Design review: an antibody Fv against an AlpA family transcriptional regulator

The binder covers a surface of the AlpA family regulator made of a proline-containing, largely acidic loop and a neighboring helix with both charged and nonpolar side chains.

Target sequence: MPRHLYGAGEIAARLGVSRQRARQIIDRPDFPEPYDRLGMGAVWLKRDVESWIAEHRPHLGEPDEE

Starting design: VH: EVQLVESGGGLVQPGGSLRLSCAASGYTYSSSFSHWVRQAPGKGLEWIGGISEYKGITIFSPKFKGRFTISADTSKNTAYLQMNSLRAEDTAVYYCARSRTFIYLTYWGQGTLVTVSS VL: DIQMTQSPSSLSASVGDRVTITCRASSSVGSYSLHWYQQKPGKAPKLLIYSTSSLESGVPSRFSGSRSGTDFTLTISSLQPEDFATYYCQQYDSSSLPLTFGQGTKVEIK

Backbone model:
Amino acid sequence: MPRHLYGAGEIAARLGVSRQRARQIIDRPDFPEPYDRLGMGAVWLKRDVESWIAEHRPHLGEPDEE
Amino acid sequence: EVQLVESGGGLVQPGGSLRLSCAASGYTYSSSFSHWVRQAPGKGLEWIGGISEYKGITIFSPKFKGRFTISADTSKNTAYLQMNSLRAEDTAVYYCARSRTFIYLTYWGQGTLVTVSS
Amino acid sequence: DIQMTQSPSSLSASVGDRVTITCRASSSVGSYSLHWYQQKPGKAPKLLIYSTSSLESGVPSRFSGSRSGTDFTLTISSLQPEDFATYYCQQYDSSSLPLTFGQGTKVEIK
Repeated sequence: MPRHLYGAGEIAARLGVSRQRARQIIDRPDFPEPYDRLGMGAVWLKRDVESWIAEHRPHLGEPDEE
Repeated sequence: EVQLVESGGGLVQPGGSLRLSCAASGYTYSSSFSHWVRQAPGKGLEWIGGISEYKGITIFSPKFKGRFTISADTSKNTAYLQMNSLRAEDTAVYYCARSRTFIYLTYWGQGTLVTVSS
Repeated sequence: DIQMTQSPSSLSASVGDRVTITCRASSSVGSYSLHWYQQKPGKAPKLLIYSTSSLESGVPSRFSGSRSGTDFTLTISSLQPEDFATYYCQQYDSSSLPLTFGQGTKVEIK
């Protein structure tokens, strides 16, 4: 996965939750829209997901840098 | 270049209805939130609501729920604001906006004026 | 509703001046919950700063955003002729709808 994109699995890992719980979070009305859809599923911009995390889960801090 | 063009504004009597359209071009993302924001003459900005194309869910400001409906037609790359039971205080420039995130509004149209006069 | 109060409501400044605009929420919002827009007369708002301090693509580096305590600040380090406009802050808090904007700060040429 490119370093600027998250898939559902990367979102689950970033949030520290199960895949089922990550799906529930992704389905929330205010969770970001995907950047694109691939055959393997939707992908999000890291920027968009991290903005959502900063608003909803500030205790998680910033992601690891590259 | 992303462009959003609102249309459907005009003069309408109190109690009337009006449907605004927001046509997008140059948008490269597969889906977006489509938002409506209004600005009364000489006043600030007021968020009305938004619709998620990915989830098919509308989120409204509590003030407007019931009188206004937001919809989207992804095949036409167009969002709509249906306004019913219009009042003089609904007179404003109505902007559409698109963003991948609900949290802030990235792309804006130039607005369409709605005038409600008695 | 969370109300956003901007200070000042208007200001006059000269090209080259450092300009500071403050936005305060009526109740606590997250450290990254504040965004800034520029609106020129007859035009739509344009996103400048998102998530308190992140610069939107294409926005000049003379614009910056920060937070101190309960106050969020937009700074223009050296005002340019194209910066004369009205500036709005905007908050979103997932626990409190609606999204709300500050009342605006008009920056005028002196």

All structures and binding changes described here are computed from predicted interfaces, and none is measured. Residues are numbered sequentially along each chain. Binder residues carry VH or VL, and all others belong to the target. Each variant is made from, and compared with, the best design so far, called the working design.

1. VH S30V/S31N replaces two CDR-H1 serines that only graze the target loop between E33 and R37. Carrying these swaps, the complex is predicted to be about as stable as the working design, and they are set aside. VH N31 rests against E33 and P34, while VH V30 finds no lasting partner, suggesting that this edge of the site contributes little.

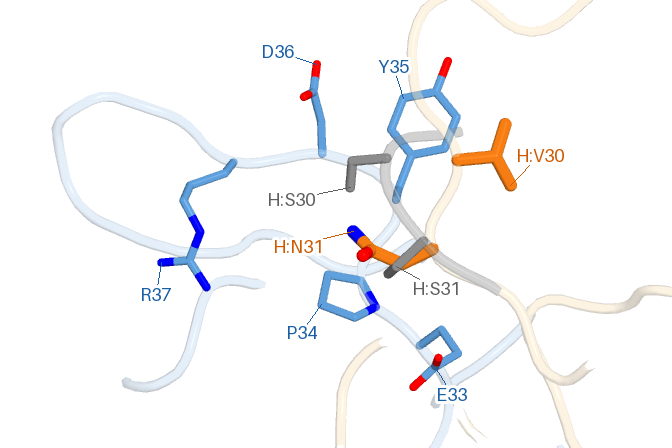
VH S30V/S31N beside target E33 through R37, with old side chains in gray, new ones in orange and target residues in blue. These views use one predicted model apiece and draw its polar contacts as dashes; only those that persist from model to model count as bonds in the text.

2. VH Y29F removes the hydroxyl from a CDR-H1 ring that lies against target Y35. Taken on its own, the swap appears binding-neutral in the model and is not kept. The phenylalanine has no steady hold on the target, so the Y35 contact from this position is probably dispensable.

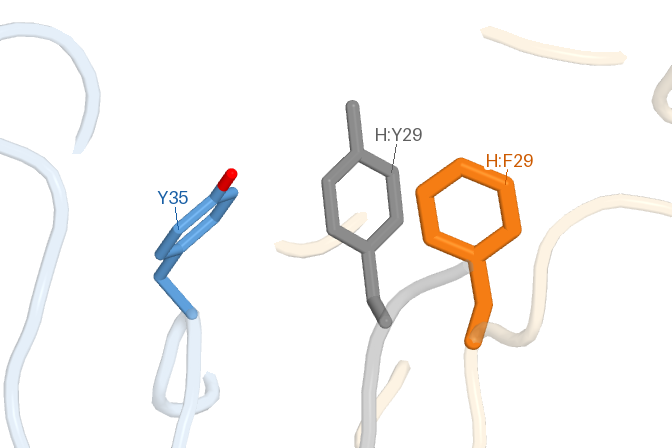
VH Y29F beside target Y35.

3. VH R100Y comes with VL S33E/S94D. In CDR-H3, VH R100 pairs backbones with E33, touches Y35 and L45, and forms a salt bridge with D48. VL S33 in CDR-L1 hydrogen-bonds to E55, and VL S94 in CDR-L3 to E55 and H56. For this mutant, predicted binding is diminished, and the working design stands. The variant cannot be placed reliably, but new carboxylates near E55 would plausibly be repelled.

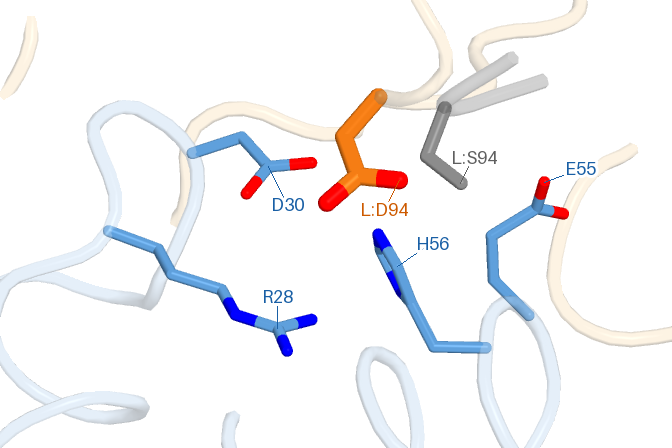
VL S94D, laid onto the earlier design's pose, with target R28, D30, E55 and H56.

4. VL S94R puts arginine in place of the serine that bonds to E55 and H56. With this swap, the modelled complex appears more stable, and it becomes the working design. The arginine lies against H56 without keeping the serine's hydrogen bonds. No salt bridge appears at this stage, but positive charge probably suits the neighborhood of D30 and E55.

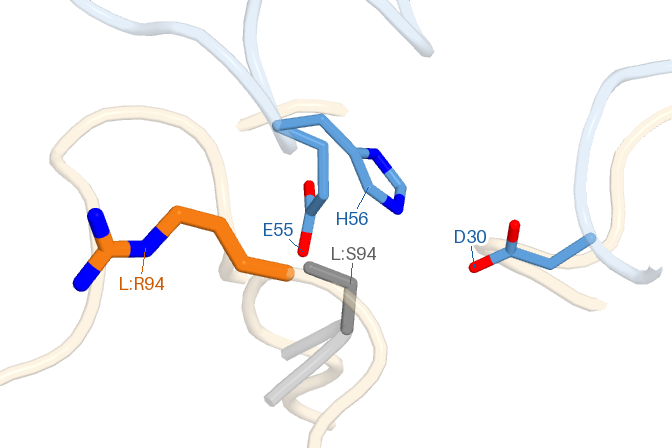
VL S94R with target D30, E55 and H56.

5. VH R100Y alone replaces the arginine that pairs with D48 and contacts E33, Y35 and L45. By itself, the swap is predicted to disfavor binding and is dropped. The pose is uncertain, so the new contacts are unknown. Losing the salt bridge without compensation is a likely cost.

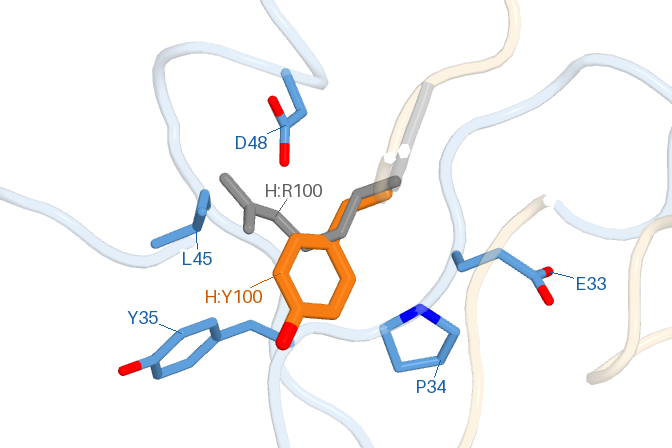
VH R100Y with target E33, P34, Y35, L45 and D48.

6. VH I57Y comes with VL E56Q/Y92K. VH I57 in CDR-H2 touches P29, VL E56 in CDR-L2 forms a salt bridge with R47, and VL Y92 in CDR-L3 leans on D30 and hydrogen-bonds to it. Computed binding is greatly diminished for this mutant, and it is discarded. No dependable pose emerges, and the loss cannot be assigned to any one swap.

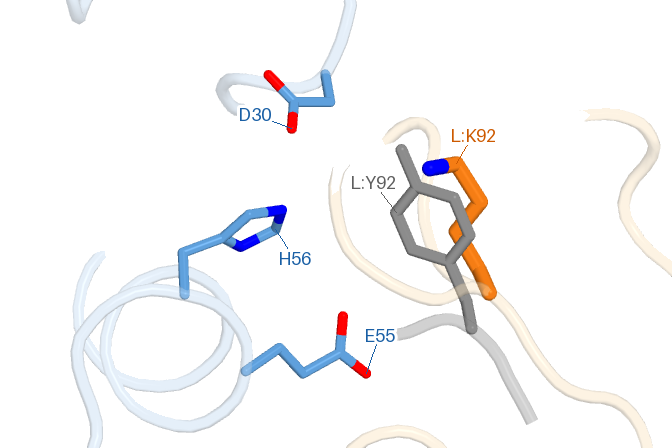
VL Y92K with target D30, E55 and H56.

7. VH R100Y comes with VL S33L/L34A. The arginine pairs with D48, VL S33 bonds to E55, and VL L34 has no regular target contact. Carrying all three, the complex is predicted to be more stable and becomes the working design. VH Y100 keeps the backbone bond to E33 and lies along P34, Y35 and L45, while VH T101 and VH Y104 take up D48. VL L33 covers A54 and E55, with a backbone hydrogen bond to E55. Since VH R100Y alone is unfavorable, the VL swaps seem to compensate for it or help it fit, perhaps through added nonpolar contact with the helix.

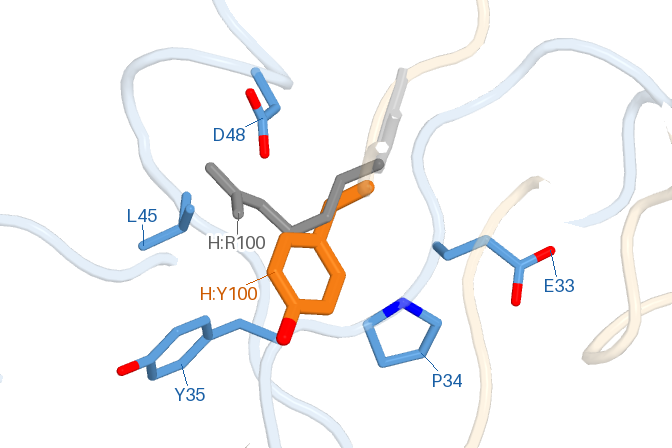
VH R100Y among target E33, P34, Y35, L45 and D48.

8. VL Y92E replaces a ring that bonds to D30 and now also touches E55 and H56. Taken alone, the swap is predicted to strongly disfavor binding, so the tyrosine stays. The model gives no trustworthy pose. The swap probably both removes aromatic packing and puts a negative charge near two target carboxylates.

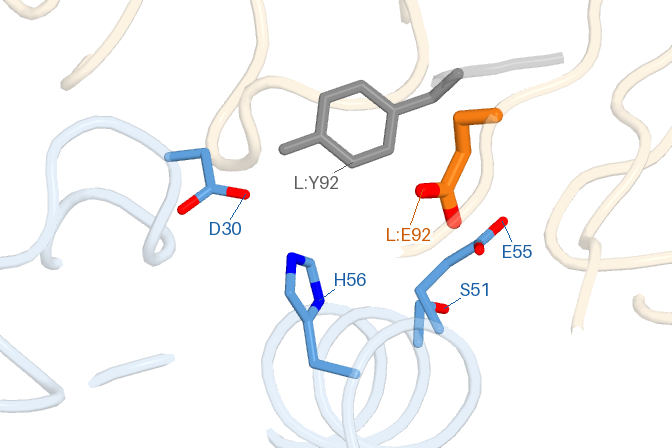
VL Y92E, laid onto the earlier design's pose, with target D30, S51, E55 and H56.

9. VH F102H/Y104F in CDR-H3 comes with VL L97M in CDR-L3. VH F102 and VL L97 touch D30, and VH Y104 hydrogen-bonds to R47 and D48. This mutant's predicted binding is enhanced, and all three swaps carry forward. VH F104 rests against R47, which gains a hydrogen bond from VH T106. VL M97 reaches P29 as well as D30, while VH H102 has no settled contact. A closer fit around R47 or P29 may be responsible, but no swap is isolated.

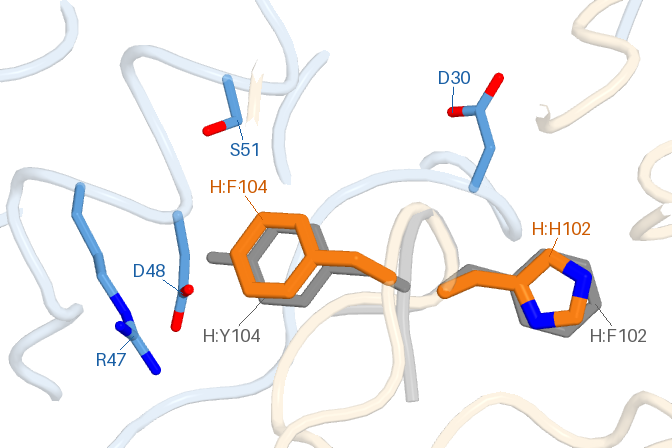
VH F102H/Y104F with target D30, R47, D48 and S51.

10. VH S31L enlarges a CDR-H1 serine that skims E33 and P34. With leucine there, the modelled complex appears about as stable as the working design, which is retained. The leucine only brushes E33, and new contacts from VH Y29 to D36 and R37 bring no evident benefit. This again suggests a tolerant rim.

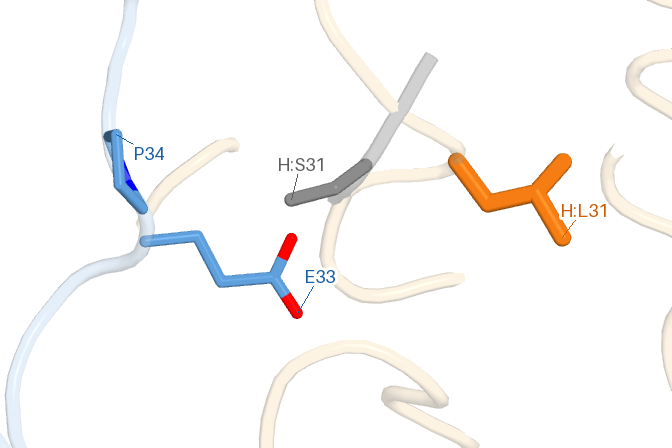
VH S31L with target E33 and P34.

11. VL Y92W enlarges the ring that sits against E55 and H56 and now hydrogen-bonds to H56. On its own, the swap is expected to weaken binding greatly and is rejected. Tryptophan touches D30, E55 and H56 but lacks that hydrogen bond. The contacts hardly explain so large a loss, though the bulkier ring may fit poorly.

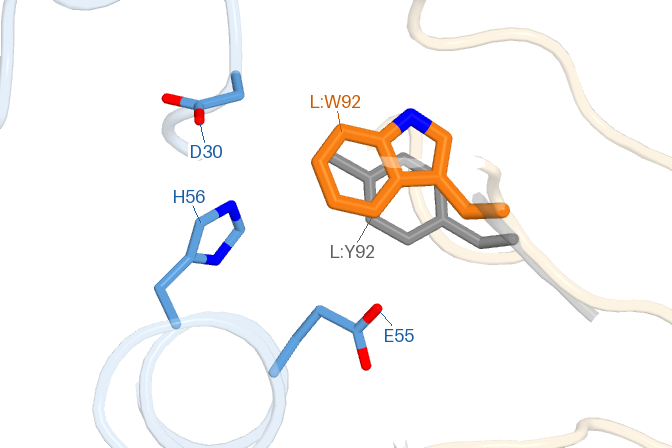
VL Y92W with target D30, E55 and H56.

12. VH F104L comes with VL S31P. The phenylalanine lies against R47, and the CDR-L1 serine hydrogen-bonds to E55. Predicted binding is diminished in this mutant, and neither swap is kept. The new residues only graze those partners, and the bond from VH T106 to R47 disappears. Leucine may cover arginine less well than a flat ring does, and proline cannot donate a hydrogen bond, so either could contribute.

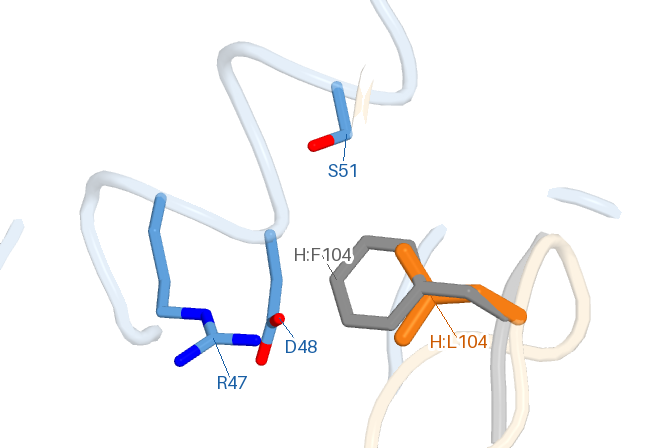
VH F104L with target R47, D48 and S51.

13. VH T106V trades a hydroxyl for a methyl at a CDR-H3 position that hydrogen-bonds to R47. Carrying it, the complex is computed to be about as stable as the working design, and threonine stays. Valine makes only faint contact with R47. The lost bond may be worth little, or it may be offset by new contacts from VH H102 to D30 and from VH F33 to E33.

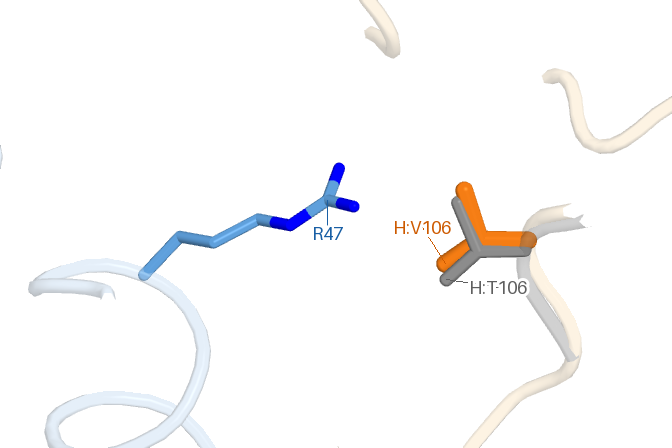
VH T106V with target R47.

14. VH F33Y/I103K comes with VL L33Q. VH F33 in CDR-H1 touches E33, VH I103 in CDR-H3 touches W52, and VL L33 covers A54 and E55. Taken together, the swaps are predicted to strongly disfavor binding and are dropped. There is no reliable pose to inspect. Making two nonpolar residues on the helix-facing side polar is a plausible cause, though the added hydroxyl at VH 33 may also matter.

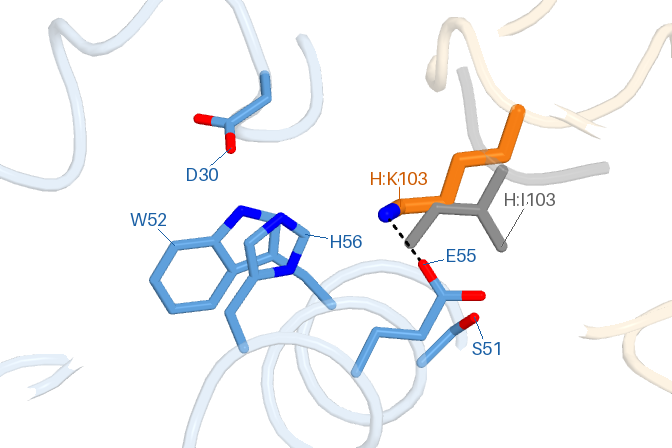
VH I103K with target D30, S51, W52, E55 and H56.

15. VH F33I/I103L puts aliphatic side chains at the positions that touch E33 and W52. For this mutant, modelled binding is enhanced, and it becomes the working design. VH I33 still meets E33, VH L103 shifts to target S51 and E55, and VH H102 now touches D30 and bonds to the backbone of P29. Some contacts from VH K55 and VH Y100 are lost. Improved shape matching is a likely reason, but the two swaps cannot be separated.

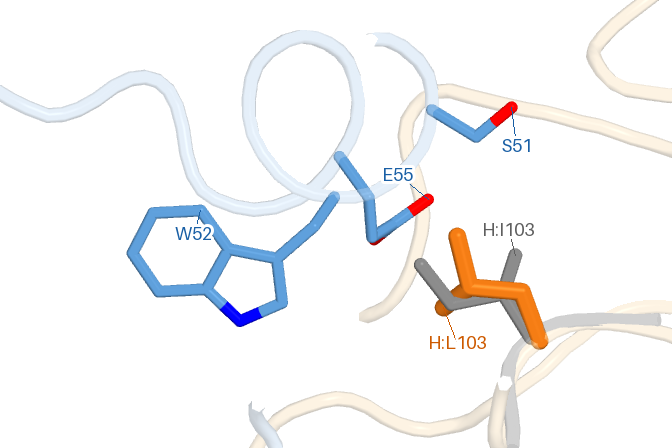
VH I103L with target S51, W52 and E55.

16. VH Y27G/S31L/T106V changes a CDR-H1 tyrosine that grazes D36, a serine now bonded to the backbone of P34, and the threonine bonded to R47. With these swaps, the complex is predicted to be about as stable as the working design, which remains unchanged. VH G27 has no lasting contact, while VH L31 and VH V106 only brush E33 and R47, respectively. The lost hydrogen bonds seem to be minor ones.

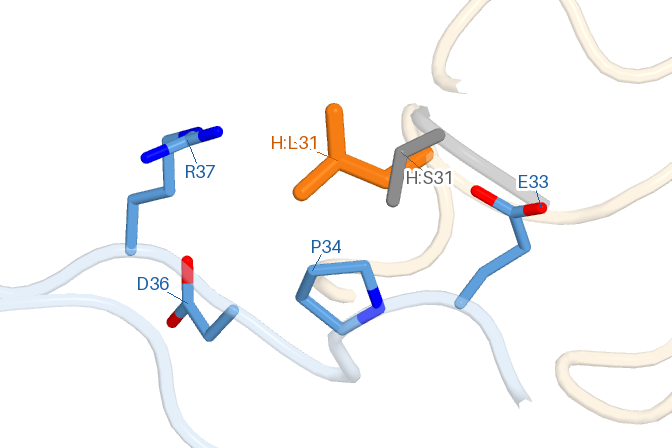
VH S31L with target E33, P34, D36 and R37.

The best design overall is variant 15, which carries VH F33I/R100Y/F102H/I103L/Y104F and VL S33L/L34A/S94R/L97M. It is predicted to bind far better than the starting design, and its interface is modelled with confidence.

Final design: VH: EVQLVESGGGLVQPGGSLRLSCAASGYTYSSSISHWVRQAPGKGLEWIGGISEYKGITIFSPKFKGRFTISADTSKNTAYLQMNSLRAEDTAVYYCARSYTHLFLTYWGQGTLVTVSS VL: DIQMTQSPSSLSASVGDRVTITCRASSSVGSYLAHWYQQKPGKAPKLLIYSTSSLESGVPSRFSGSRSGTDFTLTISSLQPEDFATYYCQQYDRSSMPLTFGQGTKVEIK

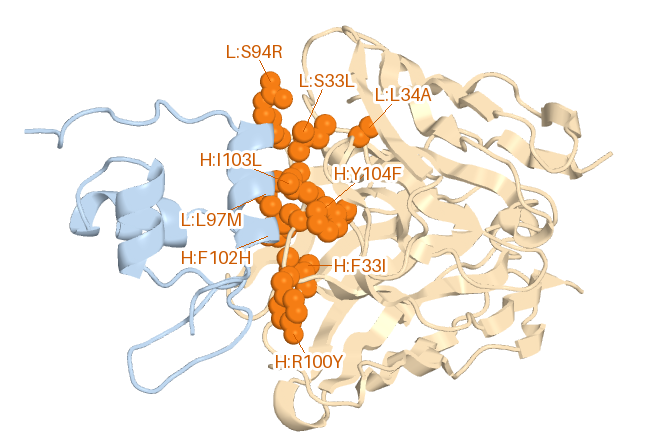
The whole final complex, with the target in pale blue, the binder in pale orange and side chains that differ from the start as orange spheres.

Along the target helix, the predictions favor tyrosine at VL 92 and arginine at VL 94, both against E55 and H56. Single swaps support each choice, and the arginine forms a salt bridge with E55 in the final model. Grouped swaps support leucines at VL 33 and VH 103 over target S51, A54 and E55, and phenylalanine at VH 104 against R47, which also pairs with VL E56.

Along the target loop, the favored set has isoleucine at VH 33 against E33, with histidine at VH 102 and methionine at VL 97 against P29 and D30. VH 100 bonds to the E33 backbone as either arginine or tyrosine, but tyrosine is favored only alongside VL S33L/L34A. The swaps tried at VH 27, 29, 30, 31 and 106 make little predicted difference.

The predictions argue most clearly against replacing VL Y92, whether with a charged residue or a larger ring. Less directly, they discourage acidic side chains near D30 and E55, polar ones at VH 103 and VL 33, and losing the VH 104 ring together with the VL 31 serine.